# An antibody Fv against a DUF3842 family protein

The target is a DUF3842 family protein from Bacillota.

Target sequence: MKVVVIDGQGGRIGKTIIEQIRKKLPLVEIIGVGANSIAASAMLKAGATACASGENAAIYNCSDADVICGALGIAFANSMYGEISPKMARAVSESGAMKLLIPMKNGGIRVLGVEEKAVLLYVEEMVGEIVRLAEQK

Starting Fv, with heavy (H:) and light (L:) chains each numbered sequentially and prefixes reserved for antibody residues: VH: QVQLVQSGAEVKKPGSSVKVSCKASGYGRGGRRIHWVRQAPGQGLEWMGVISTLRGATDYNQRFKGRVTITADESTSTAYMELSSLRSEDTAVYYCARKYNSFTRDDYWGQGTLVTVSS VL: DIVMTQTPLSLSVTPGQPASISCRSSRSLIRFGGNYRIHWYLQKPGQSPQLLIYKSSNKFIGVPDRFSGSGSGTDFTLKISRVEAEDVGVYYCSQDFYYMVTFGQGTKLEIK

Structure prediction before any mutation:
């Protein structure tokens, strides 16, 4: 099972996701893809199996991912102040992987009908889904 | 290019233990998972377990739980498989492998180590 | 535990003729990212296993075009369009998802 975690800016969301996955699934393969090198480095330190940064890394790794994780904005062109290129967003959205995305209010995106929660609570739900998939339940 | 080089053949008595080594050589960030697979004479492949060399996490085939211990030494790029309480049916060729994953996009097997268990 | 069952267990083929090997899983495999996690290996006499097909249908680097893989759900197939003398050996299917690996029993391919 290949889990791809995508983040930009300072990498804080991606770091949190990876840390919480590792608590439950110490053997899972996690590829961190940063929109920039700071985000990639944060995810590597958090316990990703490996990290890369940039548009081609996102396209390459999304193409065969089983699960893609991150903030909802990773599927929207030019989010994170333009760090998520149109091709990156397309690679996320067109991937056959299951997308587990945290709803965030910024960037002109509002998800209707979604309960407002702290980011960590969304990450806990996300990790629960990944564990269920790994155990094939 | 990565190579997996295993320790030499061994002859053991029933009730003893064997420890097979598997050294990764060559350049790369690979070697994050090492699998152990055995093959009894004239038989198929049987998965024994795996170690993540980055974090030391292990898991084992239930058939070997309690008798097999997989370890790694990151400083020497070497993984080890120890099988205890040997029986004659443990006579087999033991392989270490770095099986395909989408990260490294490679698949390497050691040359195999024959372990013979006889009185 | 998922059990992988191969048929046939032995196959004798005239050079230049096609060959087909089936692998059935004891339950439907989970599909993500487009492909099932079924892999095919060839173990030539006296050698370690070598990867031929990964994730159901992808040829590993250096594998001849005469090898192909397909399947879905519980039923997977390795095909050799025209068997050559160098194809002799034992073919194994395997599955993995998280970390556990299971192998089929093997199919011995011989030349007539």

Every structure, and every gain, loss or tie in binding described here, is computed rather than measured.

## Trial 1: H:N101K/L:Y98R

With H:N101K/L:Y98R, predicted affinity falls relative to the starting design. The changes put long, positively charged side chains into CDR-H3 and CDR-L3. Neither antibody can be placed reliably on the target, so contacts offer no explanation. The starting design remains the current lead.

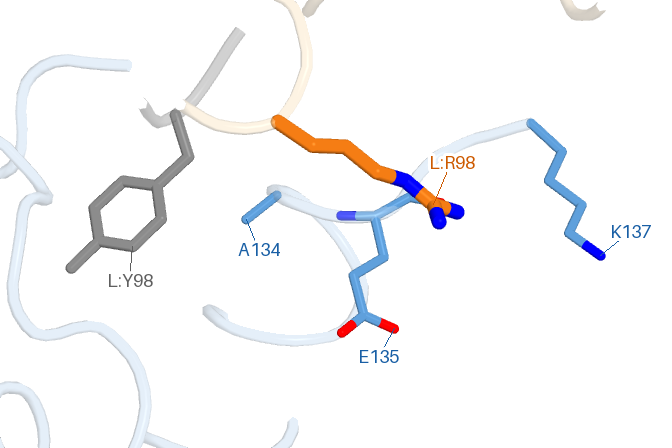
L:Y98R near target A134, E135 and K137, with the old binder laid onto the new pose, the old side chain gray, the new one orange and the target's residues blue. These views use one predicted model apiece and draw its polar contacts as dashes; some don't hold up in repeat predictions, and the text doesn't count them.

## Trial 2: H:S52M/H:R105F

H:S52M/H:R105F is predicted to impair binding. A small hydroxyl in CDR-H2 and a positive charge in CDR-H3 both give way to hydrophobic groups. The binding mode stays uncertain, and the pair is dropped.

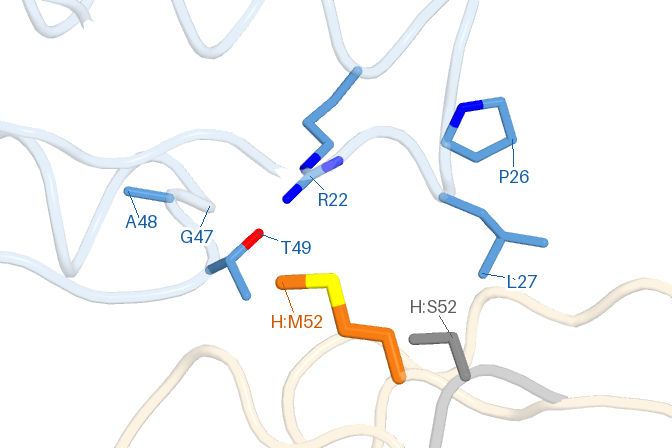
H:S52M with target R22, P26, L27 and G47 to T49.

## Trial 3: H:R29L/H:S102L

The H:R29L/H:S102L variant is less likely to bind, by the model. Leucine replaces a polar residue in both CDR-H1 and CDR-H3. It can help where a nonpolar pocket awaits it, but no dependable pose emerges to show one. The current lead stands.

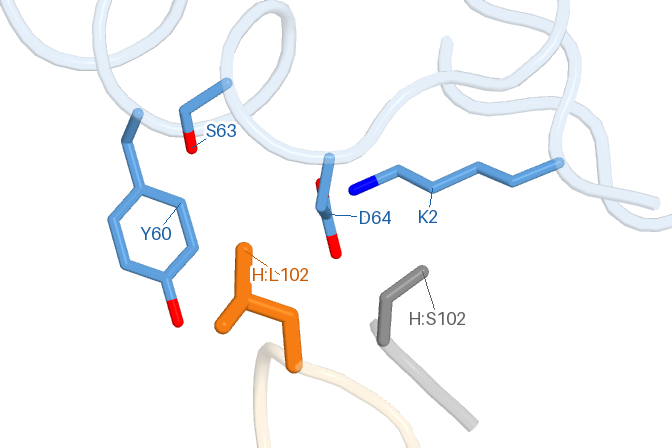
H:S102L with target K2, Y60, S63 and D64.

## Trial 4: H:A57L/H:F103W

Predicted affinity decreases with H:A57L/H:F103W. Both changes enlarge a hydrophobic side chain, one in CDR-H2 and the other in CDR-H3. With the placement unresolved, the loss cannot be traced to either, and neither is kept.

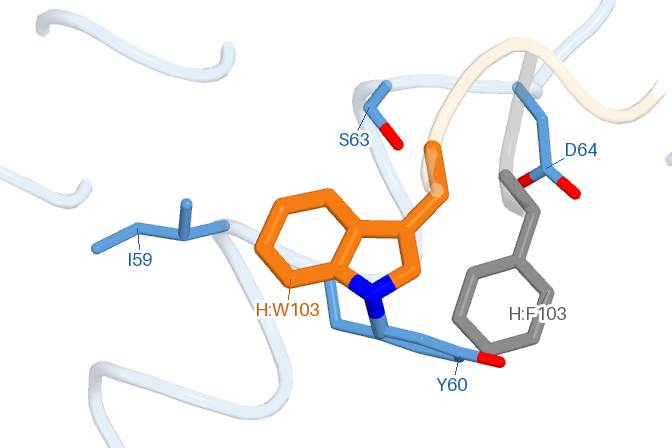
H:F103W near target I59, Y60, S63 and D64, with the old binder laid onto the new pose.

## Trial 5: L:F97Y/L:Y98V

For L:F97Y/L:Y98V, predicted affinity falls. At adjacent positions in CDR-L3, one ring gains a hydroxyl and the other is replaced by a short, branched side chain. Again there are no trustworthy contacts to interpret, and the starting design is retained.

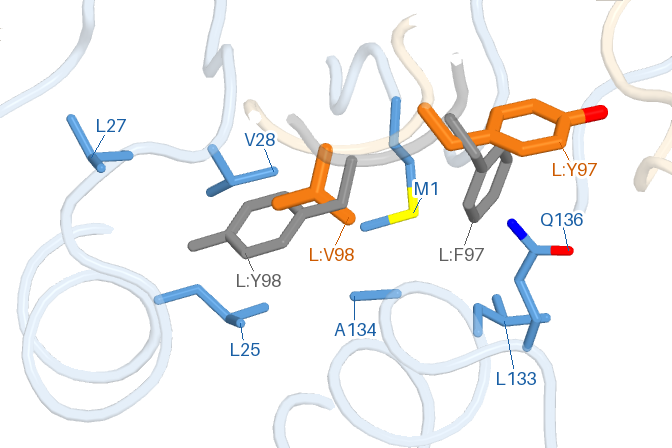
L:F97Y and L:Y98V with target M1, L25, L27, V28 and A134.

## Trial 6: H:L54P/L:G33R

H:L54P/L:G33R leaves predicted affinity essentially unchanged. This variant does have a pose that can be read. In CDR-L1, L:R33 rests against target G96, while H:P54 in CDR-H2 makes no consistent contact with the target. The pose brings no clear advantage, and the pair is not adopted.

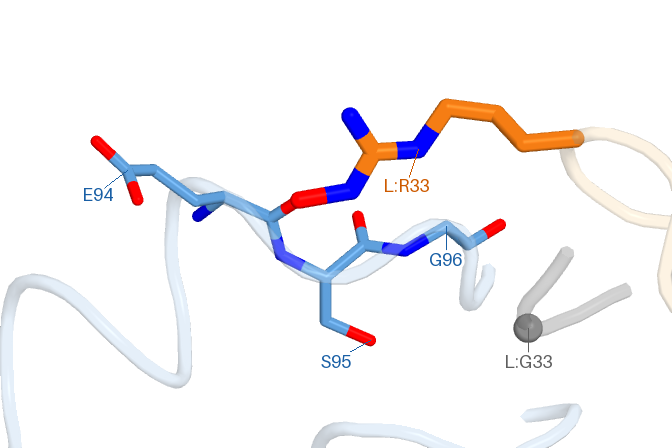
L:G33R near target E94, S95 and G96, with the old binder laid onto the new pose.

## Trial 7: H:N101T/L:I30T

With H:N101T/L:I30T, predicted affinity rises. The antibody takes up a defined position, although H:T101 in CDR-H3 only grazes target E29 and L:T30 in CDR-L1 has no lasting contact.

Such sparse contacts do not explain the gain. Threonine may act indirectly by influencing loop shape, but the effects of the two changes cannot be separated. Both are carried forward in the current lead.

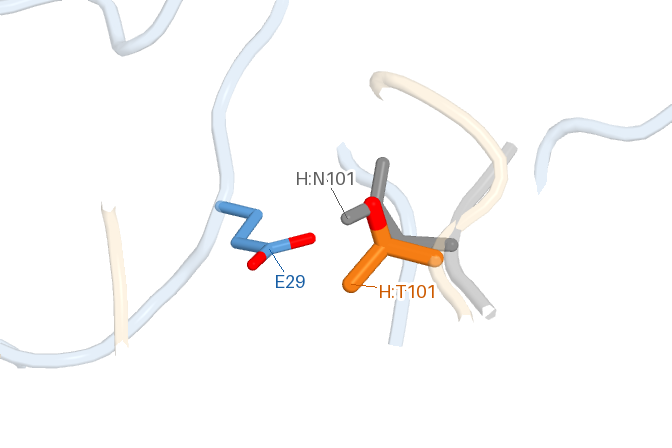
H:N101T beside target E29.

## Trial 8: L:F97M/L:Y99F

L:F97M/L:Y99F is predicted to impair binding severely. In the current lead, both CDR-L3 residues lie in the interface. L:F97 sits against target M1, D66 and A134 and forms a main-chain hydrogen bond with M1, while L:Y99 leans on target L27. After the changes, the model can no longer settle on a pose.

Both substitutions look conservative, yet methionine lacks a rigid, flat ring and phenylalanine lacks tyrosine's hydroxyl. Either loss might unsettle a loop that helps seat the antibody. The pair is discarded.

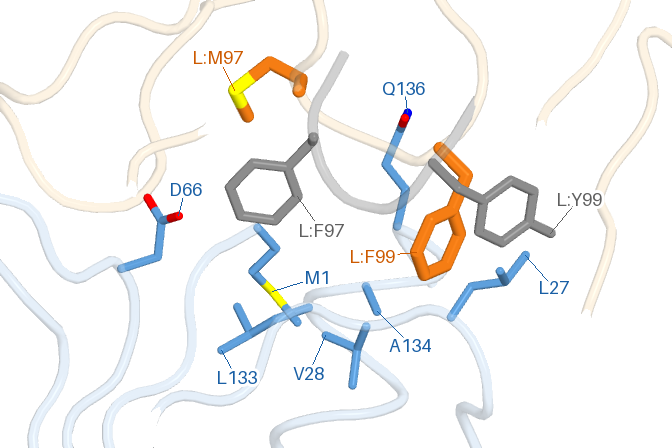
L:F97M and L:Y99F with target M1, L27, D66 and A134.

## Trial 9: H:S52D/L:G33S

Predicted affinity increases with H:S52D/L:G33S. In CDR-L1, L:S33 preserves the glycine's main-chain hydrogen bond to target G96 and also fits closely against that residue. In CDR-H2, H:D52 merely brushes target L27, as the serine did. Elsewhere, L:N35 loses its hydrogen bond to target D66.

The closer fit at G96 may contribute, although arginine also lay there in trial 6 without a net gain, and an indirect effect of the aspartate is possible. Both changes join the current lead.

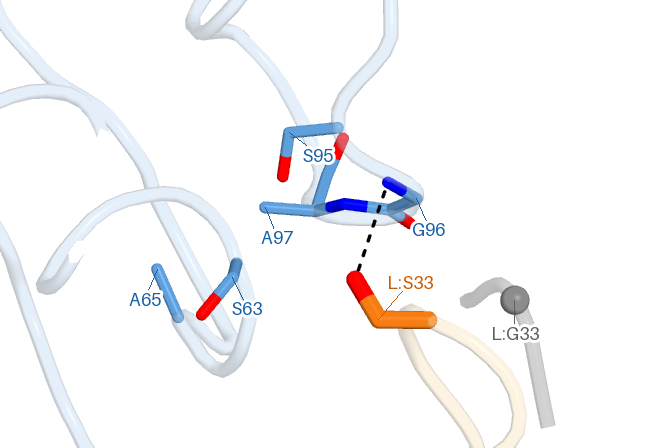
L:G33S with target S63, A65, S95, G96 and A97.

## Trial 10: H:R55G/H:S102G

Predicted affinity falls sharply with H:R55G/H:S102G. Beforehand, H:R55 in CDR-H2 lies against target R22 and G47, despite sharing a positive charge with R22. H:S102 in CDR-H3 makes only glancing contact with target K2 and D64. The variant has no reliable pose.

Glycine removes the side chains and frees the backbone, so lost contact or looser loops could outweigh any relief from charge repulsion. The current lead is unchanged.

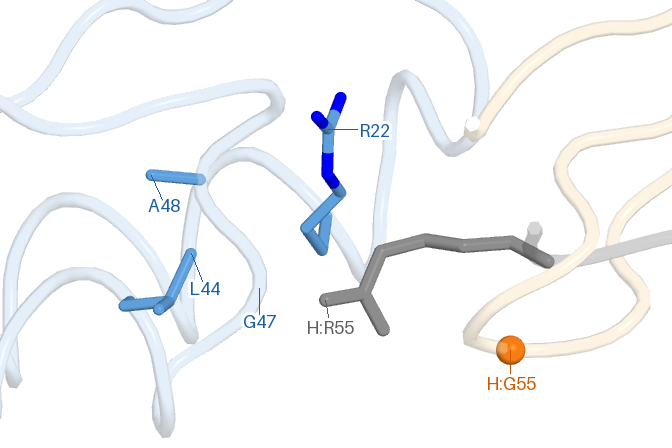
H:R55G with target R22, L44, G47 and A48.

## Trial 11: H:R55H/L:R27H

By the model, H:R55H/L:R27H makes the antibody less likely to bind. H:H55 stays against target G47 but no longer reaches R22. In CDR-L1, L:H27 settles against target K137, where the arginine had skimmed E135, Q136 and K137.

The surrounding contacts shift too. H:R33 gives up its salt bridge with target E29, lies against L27 and comes close to the like charge of R22. H:R105 loses its salt bridge with target D64, while H:S102 gains a hydrogen bond to E29. The repulsion thus appears to move rather than vanish, which may contribute to the loss. Neither histidine is kept.

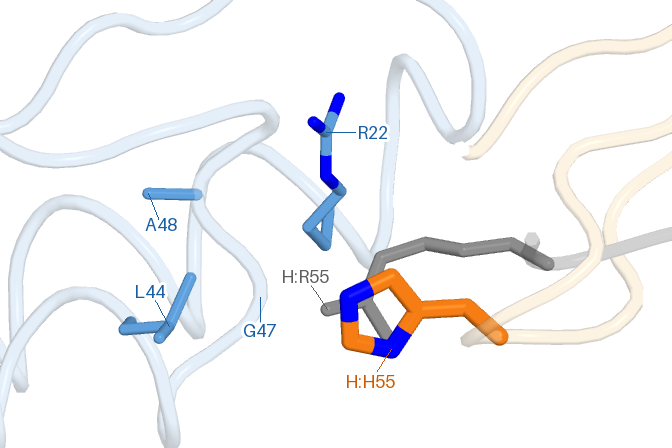
H:R55H with target R22, L44, G47 and A48.

## Trial 12: H:F103Y/L:R37Y

H:F103Y/L:R37Y is predicted to improve binding greatly. In CDR-L1, L:R37 had only slight contact with target M1, whereas L:Y37 lies against target D66 and hydrogen-bonds to it. Tyrosine suits an exposed aspartate because it offers both a broad face and a hydroxyl donor. In CDR-H3, H:Y103 keeps the phenylalanine's contact with target A50 but leaves I31 and T49.

Other hydrogen bonds appear, from H:S102 to target K2 and from L:R31 and the L:T30 backbone to target Q136. The salt bridges from H:R33 to E29 and H:R105 to D64 are lost, as in trial 11, so neither seems essential. The bond to D66 is a plausible source of the gain, though neither tyrosine is tested alone. Both enter the current lead.

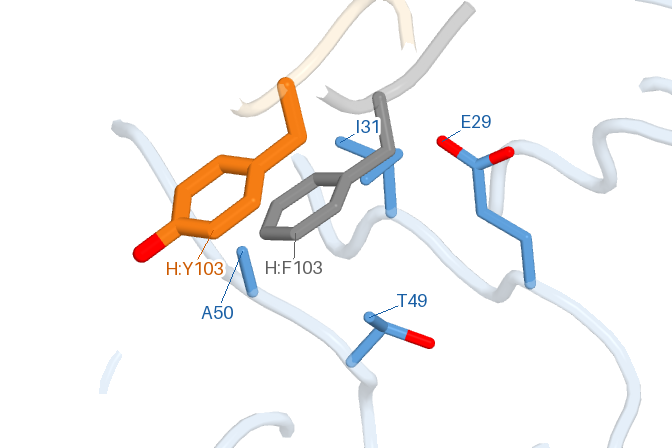
H:F103Y with target E29, I31, T49 and A50.

## Trial 13: L:S33G/L:Y98V

With L:S33G/L:Y98V, predicted affinity decreases. In the current lead, L:S33 now touches and hydrogen-bonds to target D66, but the restored glycine only grazes G96. In CDR-L3, L:Y98 covers target L25, L27 and V28 and hydrogen-bonds to the backbones of L25 and L27. Valine contacts M1, V28 and A134 instead and has no hydroxyl to offer.

Hydrogen bonds also vanish between H:R32 and the target T49 backbone, H:S102 and K2, and L:R31 and Q136. The salt bridge from H:R105 to D64 returns but evidently cannot compensate. Losing either hydroxyl could matter, and the current lead is retained.

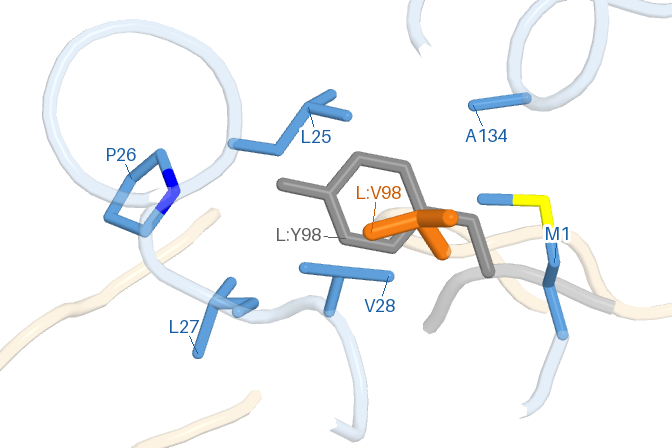
L:Y98V with target M1, L25 to V28 and A134.

## Trial 14: H:A57P/L:R31M

Predicted affinity falls with H:A57P/L:R31M. In CDR-H2, proline touches target P26 and L27 just as alanine did, though H:V50 loses contact with L27. In CDR-L1, methionine trades the arginine's hydrogen bond to target Q136 for contact with M1 and D66. The L:T30 backbone also loses its bond to Q136, and L:F97 shifts from M1 to Q136.

Nonpolar contact may be a poor replacement for the hydrogen bonds to Q136, although proline's backbone constraint could also be responsible. The pair is not kept.

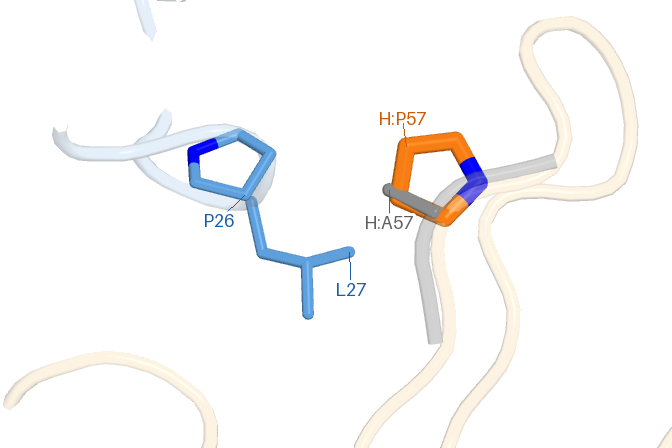
H:A57P with target P26 and L27.

## The resulting design

The best design is that of trial 12, which carries H:S52D/H:N101T/H:F103Y/L:I30T/L:G33S/L:R37Y. Its predicted affinity is far higher than that of the starting Fv, and its interface is modelled with confidence.

Final sequence: VH: QVQLVQSGAEVKKPGSSVKVSCKASGYGRGGRRIHWVRQAPGQGLEWMGVIDTLRGATDYNQRFKGRVTITADESTSTAYMELSSLRSEDTAVYYCARKYTSYTRDDYWGQGTLVTVSS VL: DIVMTQTPLSLSVTPGQPASISCRSSRSLTRFSGNYYIHWYLQKPGQSPQLLIYKSSNKFIGVPDRFSGSGSGTDFTLKISRVEAEDVGVYYCSQDFYYMVTFGQGTKLEIK

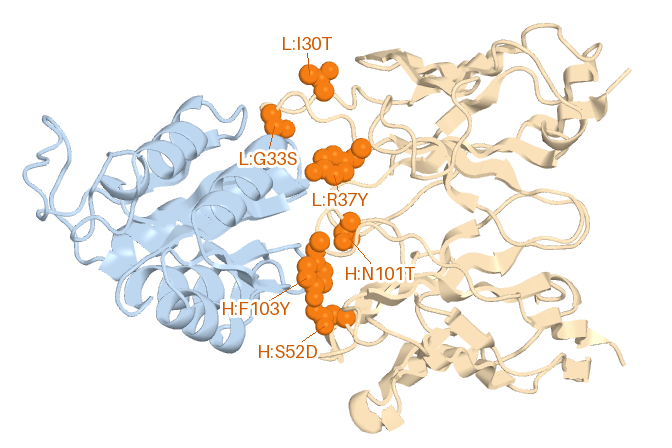
The whole final complex, with the target pale blue, the binder pale orange and the side chains that differ from the start as orange spheres.

## What the target wants from a binder

Because changes come in pairs, preferences at single positions are inferences. The predictions favor neutral hydrogen-bond donors around target D66, supplied by L:S33, L:N35 and L:Y37. Nearby, L:K55 forms a salt bridge with target D64, L:F32 rests on A97 and M98, and L:R31 and the L:T30 backbone hold Q136.

They also favor an aromatic CDR-L3 over the target's nonpolar residues: L:F97 at M1 and A134, L:Y98 across L25, L27 and V28, and L:Y99 at L27. Tyrosine at L:98 has the added merit of bonding to exposed backbone.

On the heavy chain, the modelled interface uses compact H:V50 and H:A57 around target L27, and the ring of H:Y103 at A50. Long donors reach the target's main chain: H:R32 at A48 and T49, H:R33 at L27, and H:R55 at G47. H:S102 bonds to target K2 and, like H:R105, to Y60.

The predictions argue against replacing the CDR-L3 aromatics, exchanging interface donors for glycine or hydrophobic residues, and removing H:R55 simply because it lies near a like charge. They favor preserving the wider network of hydrogen bonds and close contacts over any one salt bridge.